The site on this DUF6950 domain-containing protein from Aeromonas mixes positively charged arginines and lysines with histidines, tyrosines and small hydrophobic side chains. A binder that covers such a surface takes water away from polar and nonpolar groups alike, and has to make the exchange worthwhile. The binder here is a helical minibinder of 94 residues. All structures are modeled complexes of target and binder, and all outcomes are predictions drawn from them, not measurements.

Target sequence: MDEGLSMIVETIEKYIHKPYVQGKDDCTLLVLDYLELYDYRKLAEGRYKTIRGAMRVLPTLSHYKTMDELLRDFCDVVEDGSIYDGDIVFHKIHAYLYWQGNLFGVHHDHFKLTRVNLPLTNDYKVYRKR

Starting binder sequence: NEAEIAEQEKQDQDKIGDYILDGRNYGENIIDTIEVIGKLIKKAKKAGGAEKLKLLLQIAYELYMLVVTIIAAIKLPIEVAQFLKERAERKARQ

This is the structural model for those sequences.
Amino acid sequence: MDEGLSMIVETIEKYIHKPYVQGKDDCTLLVLDYLELYDYRKLAEGRYKTIRGAMRVLPTLSHYKTMDELLRDFCDVVEDGSIYDGDIVFHKIHAYLYWQGNLFGVHHDHFKLTRVNLPLTNDYKVYRKR
Amino acid sequence: NEAEIAEQEKQDQDKIGDYILDGRNYGENIIDTIEVIGKLIKKAKKAGGAEKLKLLLQIAYELYMLVVTIIAAIKLPIEVAQFLKERAERKARQ
């Protein structure tokens, strides 16, 4: 099994059906776990109540303004319209993981897979883990 | 048909839930940022030299982010109103 595919499945299994709790189980910690940025995750968890707060508490991240700035440091931006399993899909202030026709992440109040219509519209940004 | 209508309604309810989540997050970000700015101003009044400059720059960043978040929050009800209008029109045709 591809190491990248193992990580997406493992991350989904960790979060699926959990309630959304900012600072404990949220889209920031989901992405940090998926990218295997465990030092950042450990520093951040439990130390913020808002998405903006997460960017204040991460080391050296006073210079990051958004989650998409963080993603650009660890991912390639996908601009060719392709989408593969394991891609990170940023929409508004939330990040999701793409998996087999679905976006995995927080929808309303908990983590779930929700079907997404392809192609994605231009208000989505796609990032691919290096 | 009935299966397609049921799937569309599920997608509509998920989208409504996401709008509620976005509104909550924008509101929480605004309140949190205002509180952080207040704390930074208190520290900047006591600081001098390079530390004061660093704090003033940090306040500027937080003010910028506050404005960005307020703009997003203002846009949200416009998006919701358009979505609800389109949903109502779709359901009338069903």

The binder's first helix runs along the site, from Asp14 beside target Lys112, past Leu21 and Asp22 at target His94, to Asp32 and Val36 at target Arg56. Its second helix brings Glu62 to target Arg52 and Arg56, and Glu79 to target Lys92. Each mutant is compared with the working design, the best design up to that point, which is initially the starting sequence.

E62D, in the second helix, probably leaves the binder holding the target far less tightly. Glu62 forms salt bridges with target Arg52 and Arg56 and also lies against the Arg56 side chain, whereas the mutant cannot be placed reliably on the target. Aspartate keeps the charge but is one methylene shorter, which suggests that the carboxylate needs the full reach of glutamate.

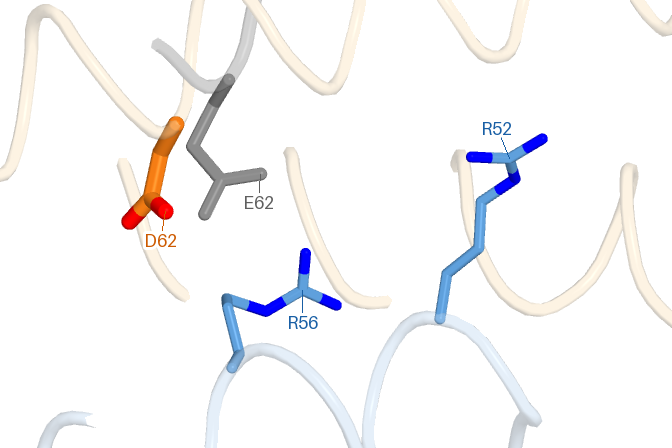
E62D is shown beside target Arg52 and Arg56, with the old side chain in gray, the new one in orange and the target residues in blue. These views use one predicted model apiece and draw its polar contacts as dashes; the description keeps to bonds found in a majority of the models.

When E62I is applied, binding to the target should weaken greatly. Isoleucine is branched and nonpolar, so it cannot reproduce the salt bridges to the target arginines, and no convincing bound arrangement emerges. Hydrocarbon surface is apparently no substitute for the acid, and Glu62 stays.

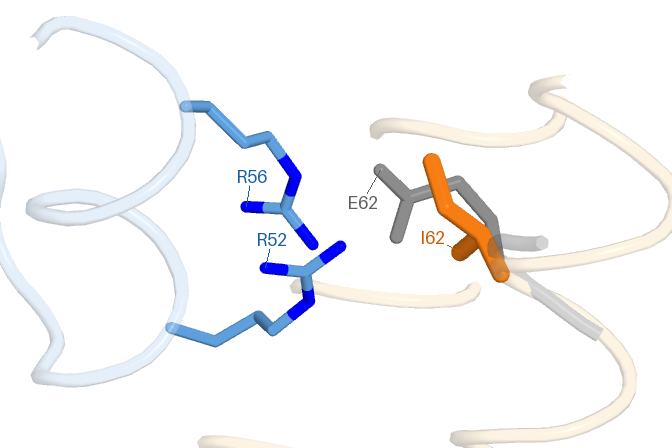
E62I is overlaid on the earlier design's pose, with target Arg52 and Arg56.

With V36N, further along the first helix, the modeled complex seems about as tightly bound as before. Asparagine rests against target Arg56 much as valine does, although binder Thr33 loses its hydrogen bond to that arginine and binder Glu62 no longer lies closely against it. The position appears to tolerate a small polar side chain without profiting from it, and the change is not kept.

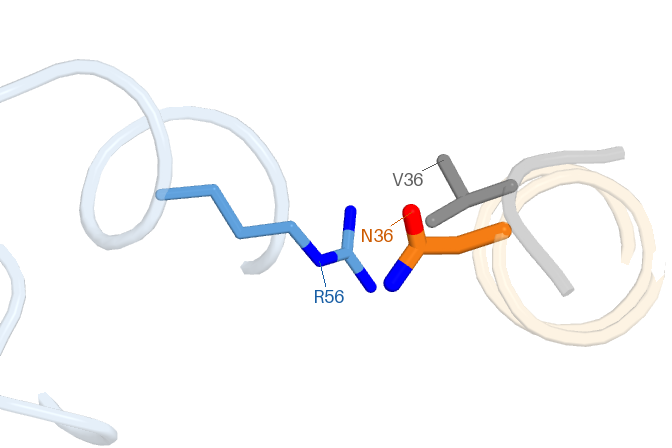
V36N is shown next to target Arg56.

For the I20E mutant, binding is expected to increase relative to the working design. Ile20, in the first helix, has no lasting contact with the target, while the glutamate hydrogen-bonds to His108 in a target loop. Binder Asn25 also gains a hydrogen bond to target His94. A flexible polar side chain plausibly recruits a histidine that isoleucine cannot engage, and I20E is carried forward.

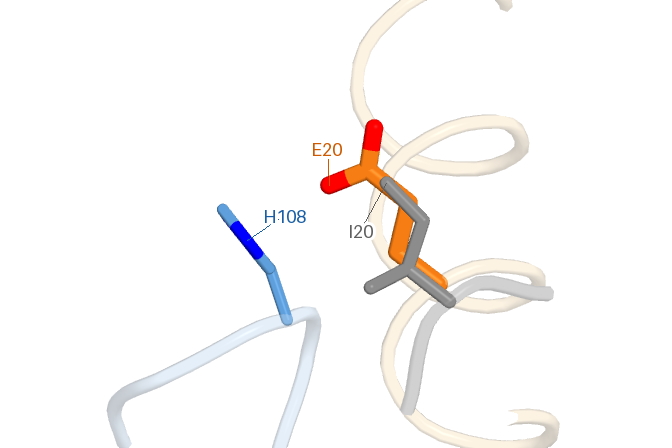
I20E is shown next to target His108.

In terms of predicted binding, D22L makes the binder superior to the working design. Asp22, in the middle of the first helix, has a salt bridge with target Lys92 and a hydrogen bond to target His94. Leucine trades these for nonpolar contact with target Lys92, Ile93 and His94. Elsewhere, binder Gln11 settles against target Arg115, and binder Glu79 comes near the similarly charged target Asp123. The likely lesson is that a lysine stem and a histidine ring offer useful packing surface, which leucine can cover without the cost of desolvating a charge. D22L joins I20E in the working design.

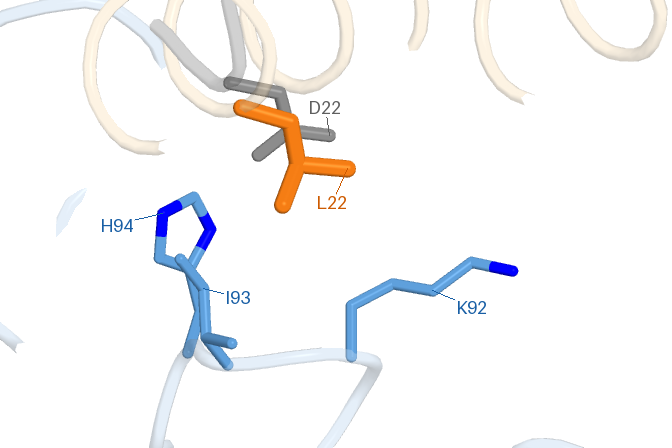
D22L is shown with target Lys92, Ile93 and His94.

D18Y+V36L probably leaves the binder attached far less tightly. In the first helix, Asp18 lies against target His107 and hydrogen-bonds both to it and to the backbone of target His108, while Val36 touches target Arg56. With both enlarged, the mutant has no dependable binding geometry. A bulky tyrosine may disrupt the polar fit at position 18, but its effect cannot be separated from that of the leucine, and neither is kept.

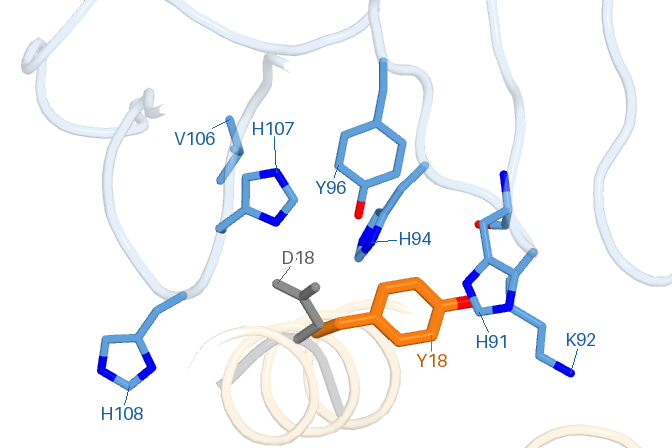
D18Y is overlaid on the earlier design's pose, among target residues including His94, Val106, His107 and His108.

When T33W is introduced into the first helix, the hold on the target should weaken. Threonine hydrogen-bonds to target Arg56, whereas tryptophan leans on target Arg52 instead. Binder Glu62 loses both its salt bridge and its packing with Arg56, and binder Gln11 parts from target Arg115. The new ring contact seems not to repay the disturbance around Arg56, so Thr33 stays.

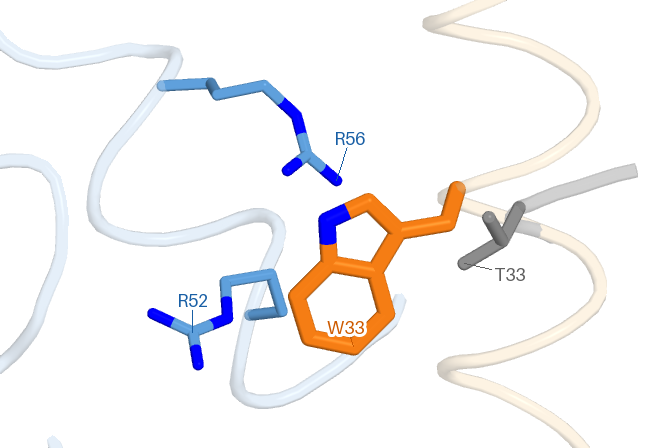
T33W is shown with target Arg52 and Arg56.

With D32T, the modeled complex seems much more loosely bound. Asp32, in the first helix, sits against target Thr50, hydrogen-bonds to it and forms a salt bridge with target Arg56. The mutant's position on the target is uncertain. Threonine can still make hydrogen bonds, so the missing charge or the branched shape is the more likely cause, and the change is dropped.

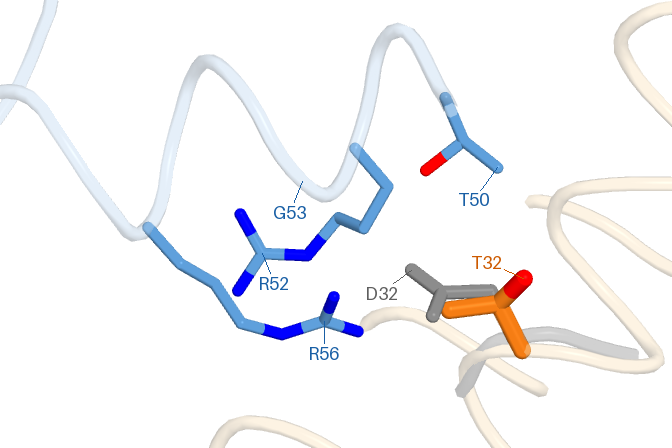
D32T is overlaid on the earlier design's pose, with target Thr50, Arg52, Gly53 and Arg56.

For D32A+E62Q, binding is expected to fall far below that of the working design. Alanine removes the carboxylate that serves target Thr50 and Arg56, and glutamine neutralizes the one that serves target Arg52 and Arg56. No well-defined complex results. This fits a need for negative charge opposite the arginines, although the share of each change is unknown, and both acids remain.

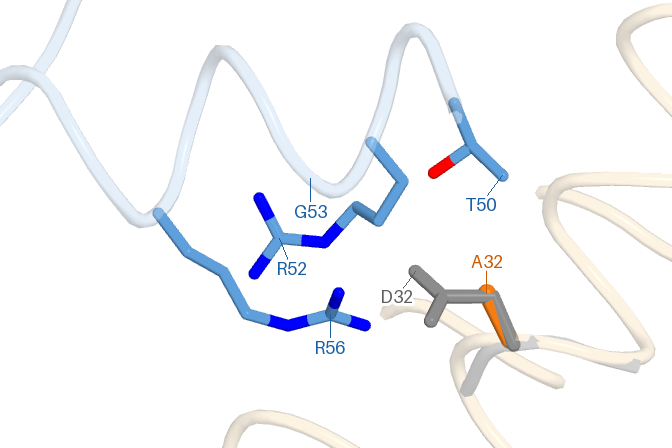
D32A is overlaid on the earlier design's pose, with target Thr50, Arg52, Gly53 and Arg56.

As far as predicted binding goes, E28A+Q58E makes the binder better than the working design. Position 28, in the first helix, only grazes target Thr50 as either glutamate or alanine, and position 58, in the second, has no persistent target contact before or after. The contacts do not explain the gain. Alanine's preference for helices or the relocation of a negative charge might contribute, but neither change is tested alone. Both are carried forward, alongside I20E and D22L.

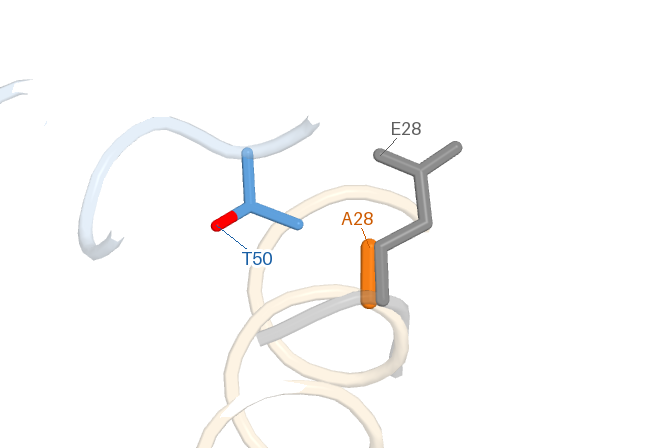
E28A is shown next to target Thr50.

L21F+Y26E, both in the first helix, probably leaves the binder gripping the target far less tightly. Leu21 nestles against target Tyr20, His94 and Val106, and phenylalanine keeps these neighbors and adds target His108. Glutamate at position 26 still touches target Ile93, as tyrosine does. However, binder Asn25 loses its hydrogen bond to target Tyr20, and binder Asn29 loses its bond to the backbone of target Ile51. Either change might shift the helix enough to spoil these directional bonds, and the pair is discarded.

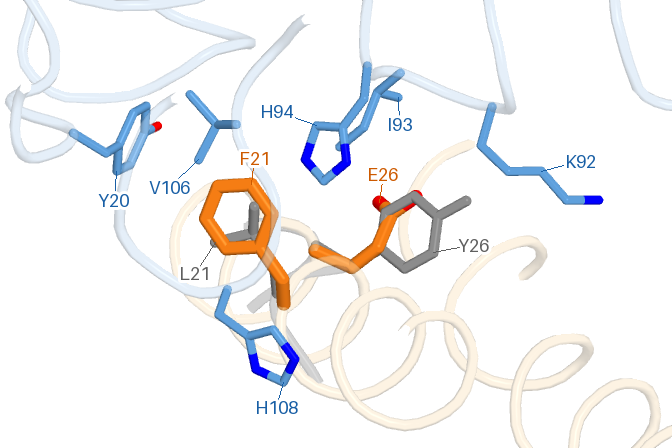
L21F+Y26E is shown with target Tyr20, Lys92, Ile93, His94, Val106 and His108.

When N25Y is applied, association with the target should weaken sharply. Asn25 lies near the middle of the first helix, where it hydrogen-bonds to target Tyr20 and His94 and touches target Ile51. The mutant finds no trustworthy placement. Tyrosine is presumably too large for this space and cannot copy the bonding pattern of the compact amide, so Asn25 stays.

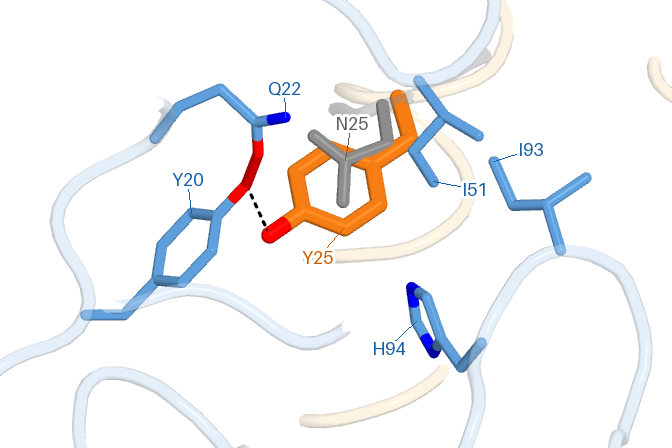
N25Y is shown with target Tyr20, Gln22, Ile51, Ile93 and His94.

With L22D, which restores the starting residue, the modeled complex seems more loosely bound. Leucine's packing against target Lys92 and His94 gives way to the original salt bridge and hydrogen bond. Binder Glu7 gains a salt bridge with target Arg115, and binder Glu79 is no longer close to target Asp123, but binder Asn25 loses its hydrogen bond to His94. Despite the more attractive charge pairing, the result agrees with the earlier D22L comparison. Leu22 is retained, and it may help both by covering this surface and by leaving His94 available to Asn25.

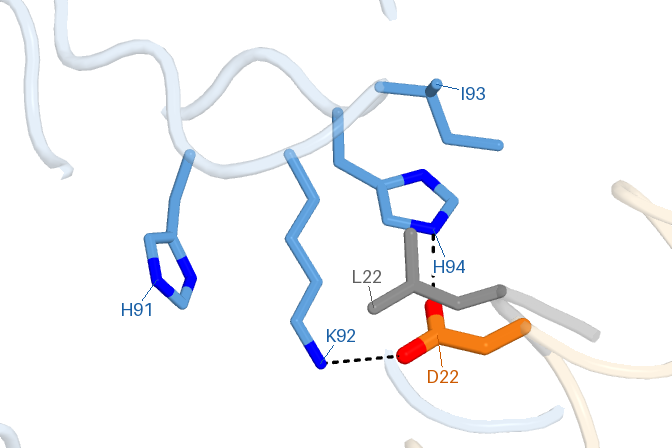
L22D is shown with target His91, Lys92, Ile93 and His94.

For the Y26D mutant, binding is expected to decrease relative to the working design. The ring of Tyr26 lies against Ile93 in a target loop, which the short aspartate hardly reaches. The loss probably reflects reduced cover for a hydrophobic side chain, with a charge placed beside it instead. Tyr26 stays.

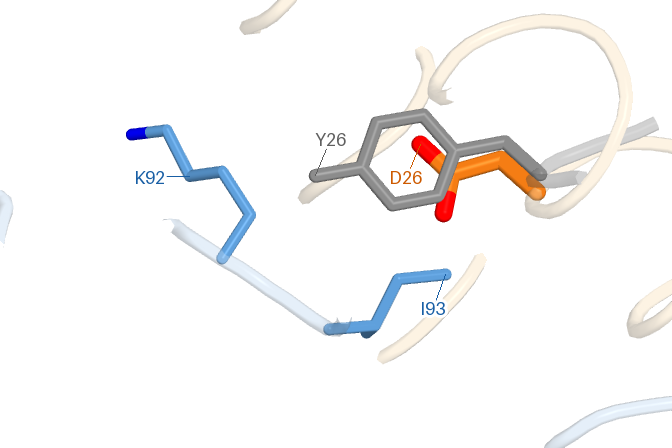
Y26D is shown with target Lys92 and Ile93.

In predicted binding, E79L makes the binder far inferior to the working design. Glu79, in the second helix, forms a salt bridge with target Lys92 while lying near target Asp123. Leucine removes the attraction together with any repulsion, and the mutant cannot be positioned with confidence. The salt bridge appears to be worth more than the nearby like charge costs, so Glu79 is kept.

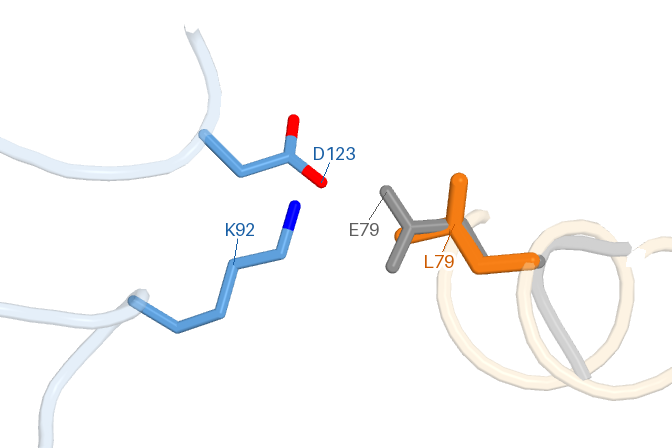
E79L is overlaid on the earlier design's pose, with target Lys92 and Asp123.

D32L+T33K probably leaves the binder bound much less tightly. Binder Asp32 engages target Thr50 and Arg56, and binder Thr33 hydrogen-bonds to the same arginine, whereas the mutant yields no reliable complex. Removing an acid and adding a base could turn attraction to the arginine-bearing target helix into repulsion. The changes are not separated here, though D32T suggests that losing the aspartate could be enough. Neither is adopted.

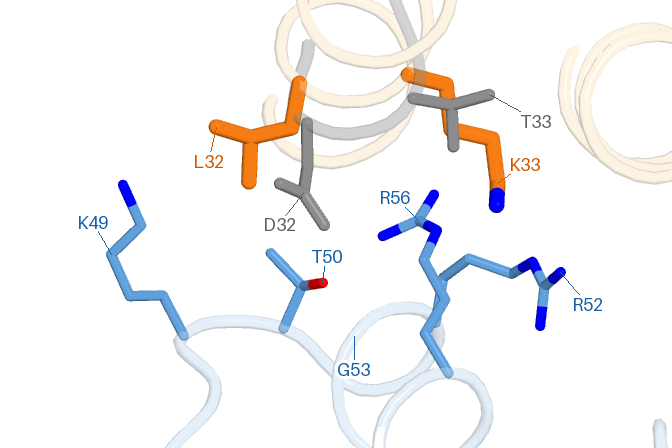
D32L+T33K is overlaid on the earlier design's pose, with target Lys49, Thr50, Arg52, Gly53 and Arg56.

When L21D+V36E is applied, binding should weaken greatly. Aspartate at position 21 hydrogen-bonds to target His94 and touches target His108, but gives up leucine's packing against target Tyr20, His94 and Val106. Glutamate at position 36 lies along target Arg56, as valine does, without forming a salt bridge, and binder Thr33 loses its hydrogen bond to that arginine. A charge in the largely nonpolar surroundings of position 21 is a plausible cause, although V36E may contribute. The working design is unchanged.

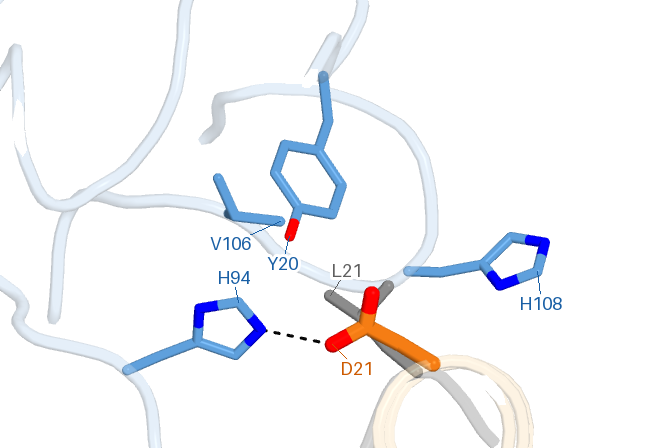
L21D is shown with target Tyr20, His94, Val106 and His108.

The best design overall is I20E+D22L+E28A+Q58E. It is predicted to bind far better than the starting design, and its interface is modeled with confidence.

Final binder sequence: NEAEIAEQEKQDQDKIGDYELLGRNYGANIIDTIEVIGKLIKKAKKAGGAEKLKLLLEIAYELYMLVVTIIAAIKLPIEVAQFLKERAERKARQ

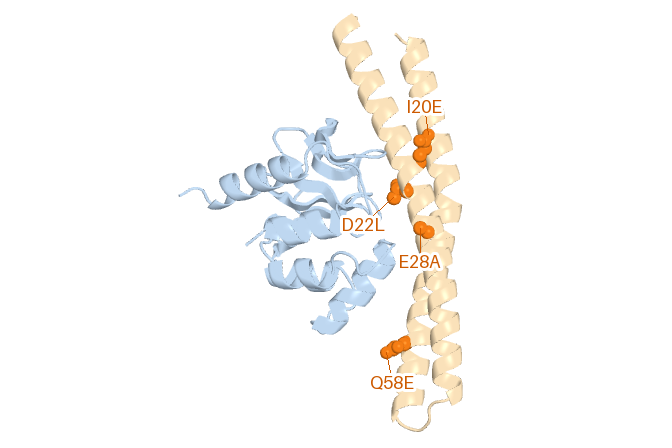
The whole final complex is shown with the target in pale blue, the binder in pale orange and the side chains that differ from the start as orange spheres.

The predictions favor a binder that meets the target's basic residues with well-placed acids: Asp32 at target Thr50 and Arg56, Glu62 at target Arg52 and Arg56, and Glu79 at target Lys92. Reach seems to matter as well as charge, since aspartate cannot stand in at position 62. Nearby, the small hydrogen-bonding Thr33 is preferred to tryptophan, while position 36 accepts valine or asparagine.

In the middle of the interface, the predictions favor hydrophobic side chains around a compact polar one. Binder Leu21 covers target Tyr20, His94 and Val106, binder Leu22 covers target Lys92 and His94, and binder Tyr26 covers target Ile93, while binder Asn25 hydrogen-bonds to target Tyr20 and His94. At the margins, binder Glu20 is favored, although its hydrogen bond to target His108 is not among the final contacts, and Ala28 and Glu58 are favored as a pair.

The changes to avoid, by the same predictions, are those that remove or shorten the acids at binder positions 32, 62 and 79, put a large ring at position 25 or 33, or replace the central hydrophobic residues with aspartate, even where that creates a salt bridge.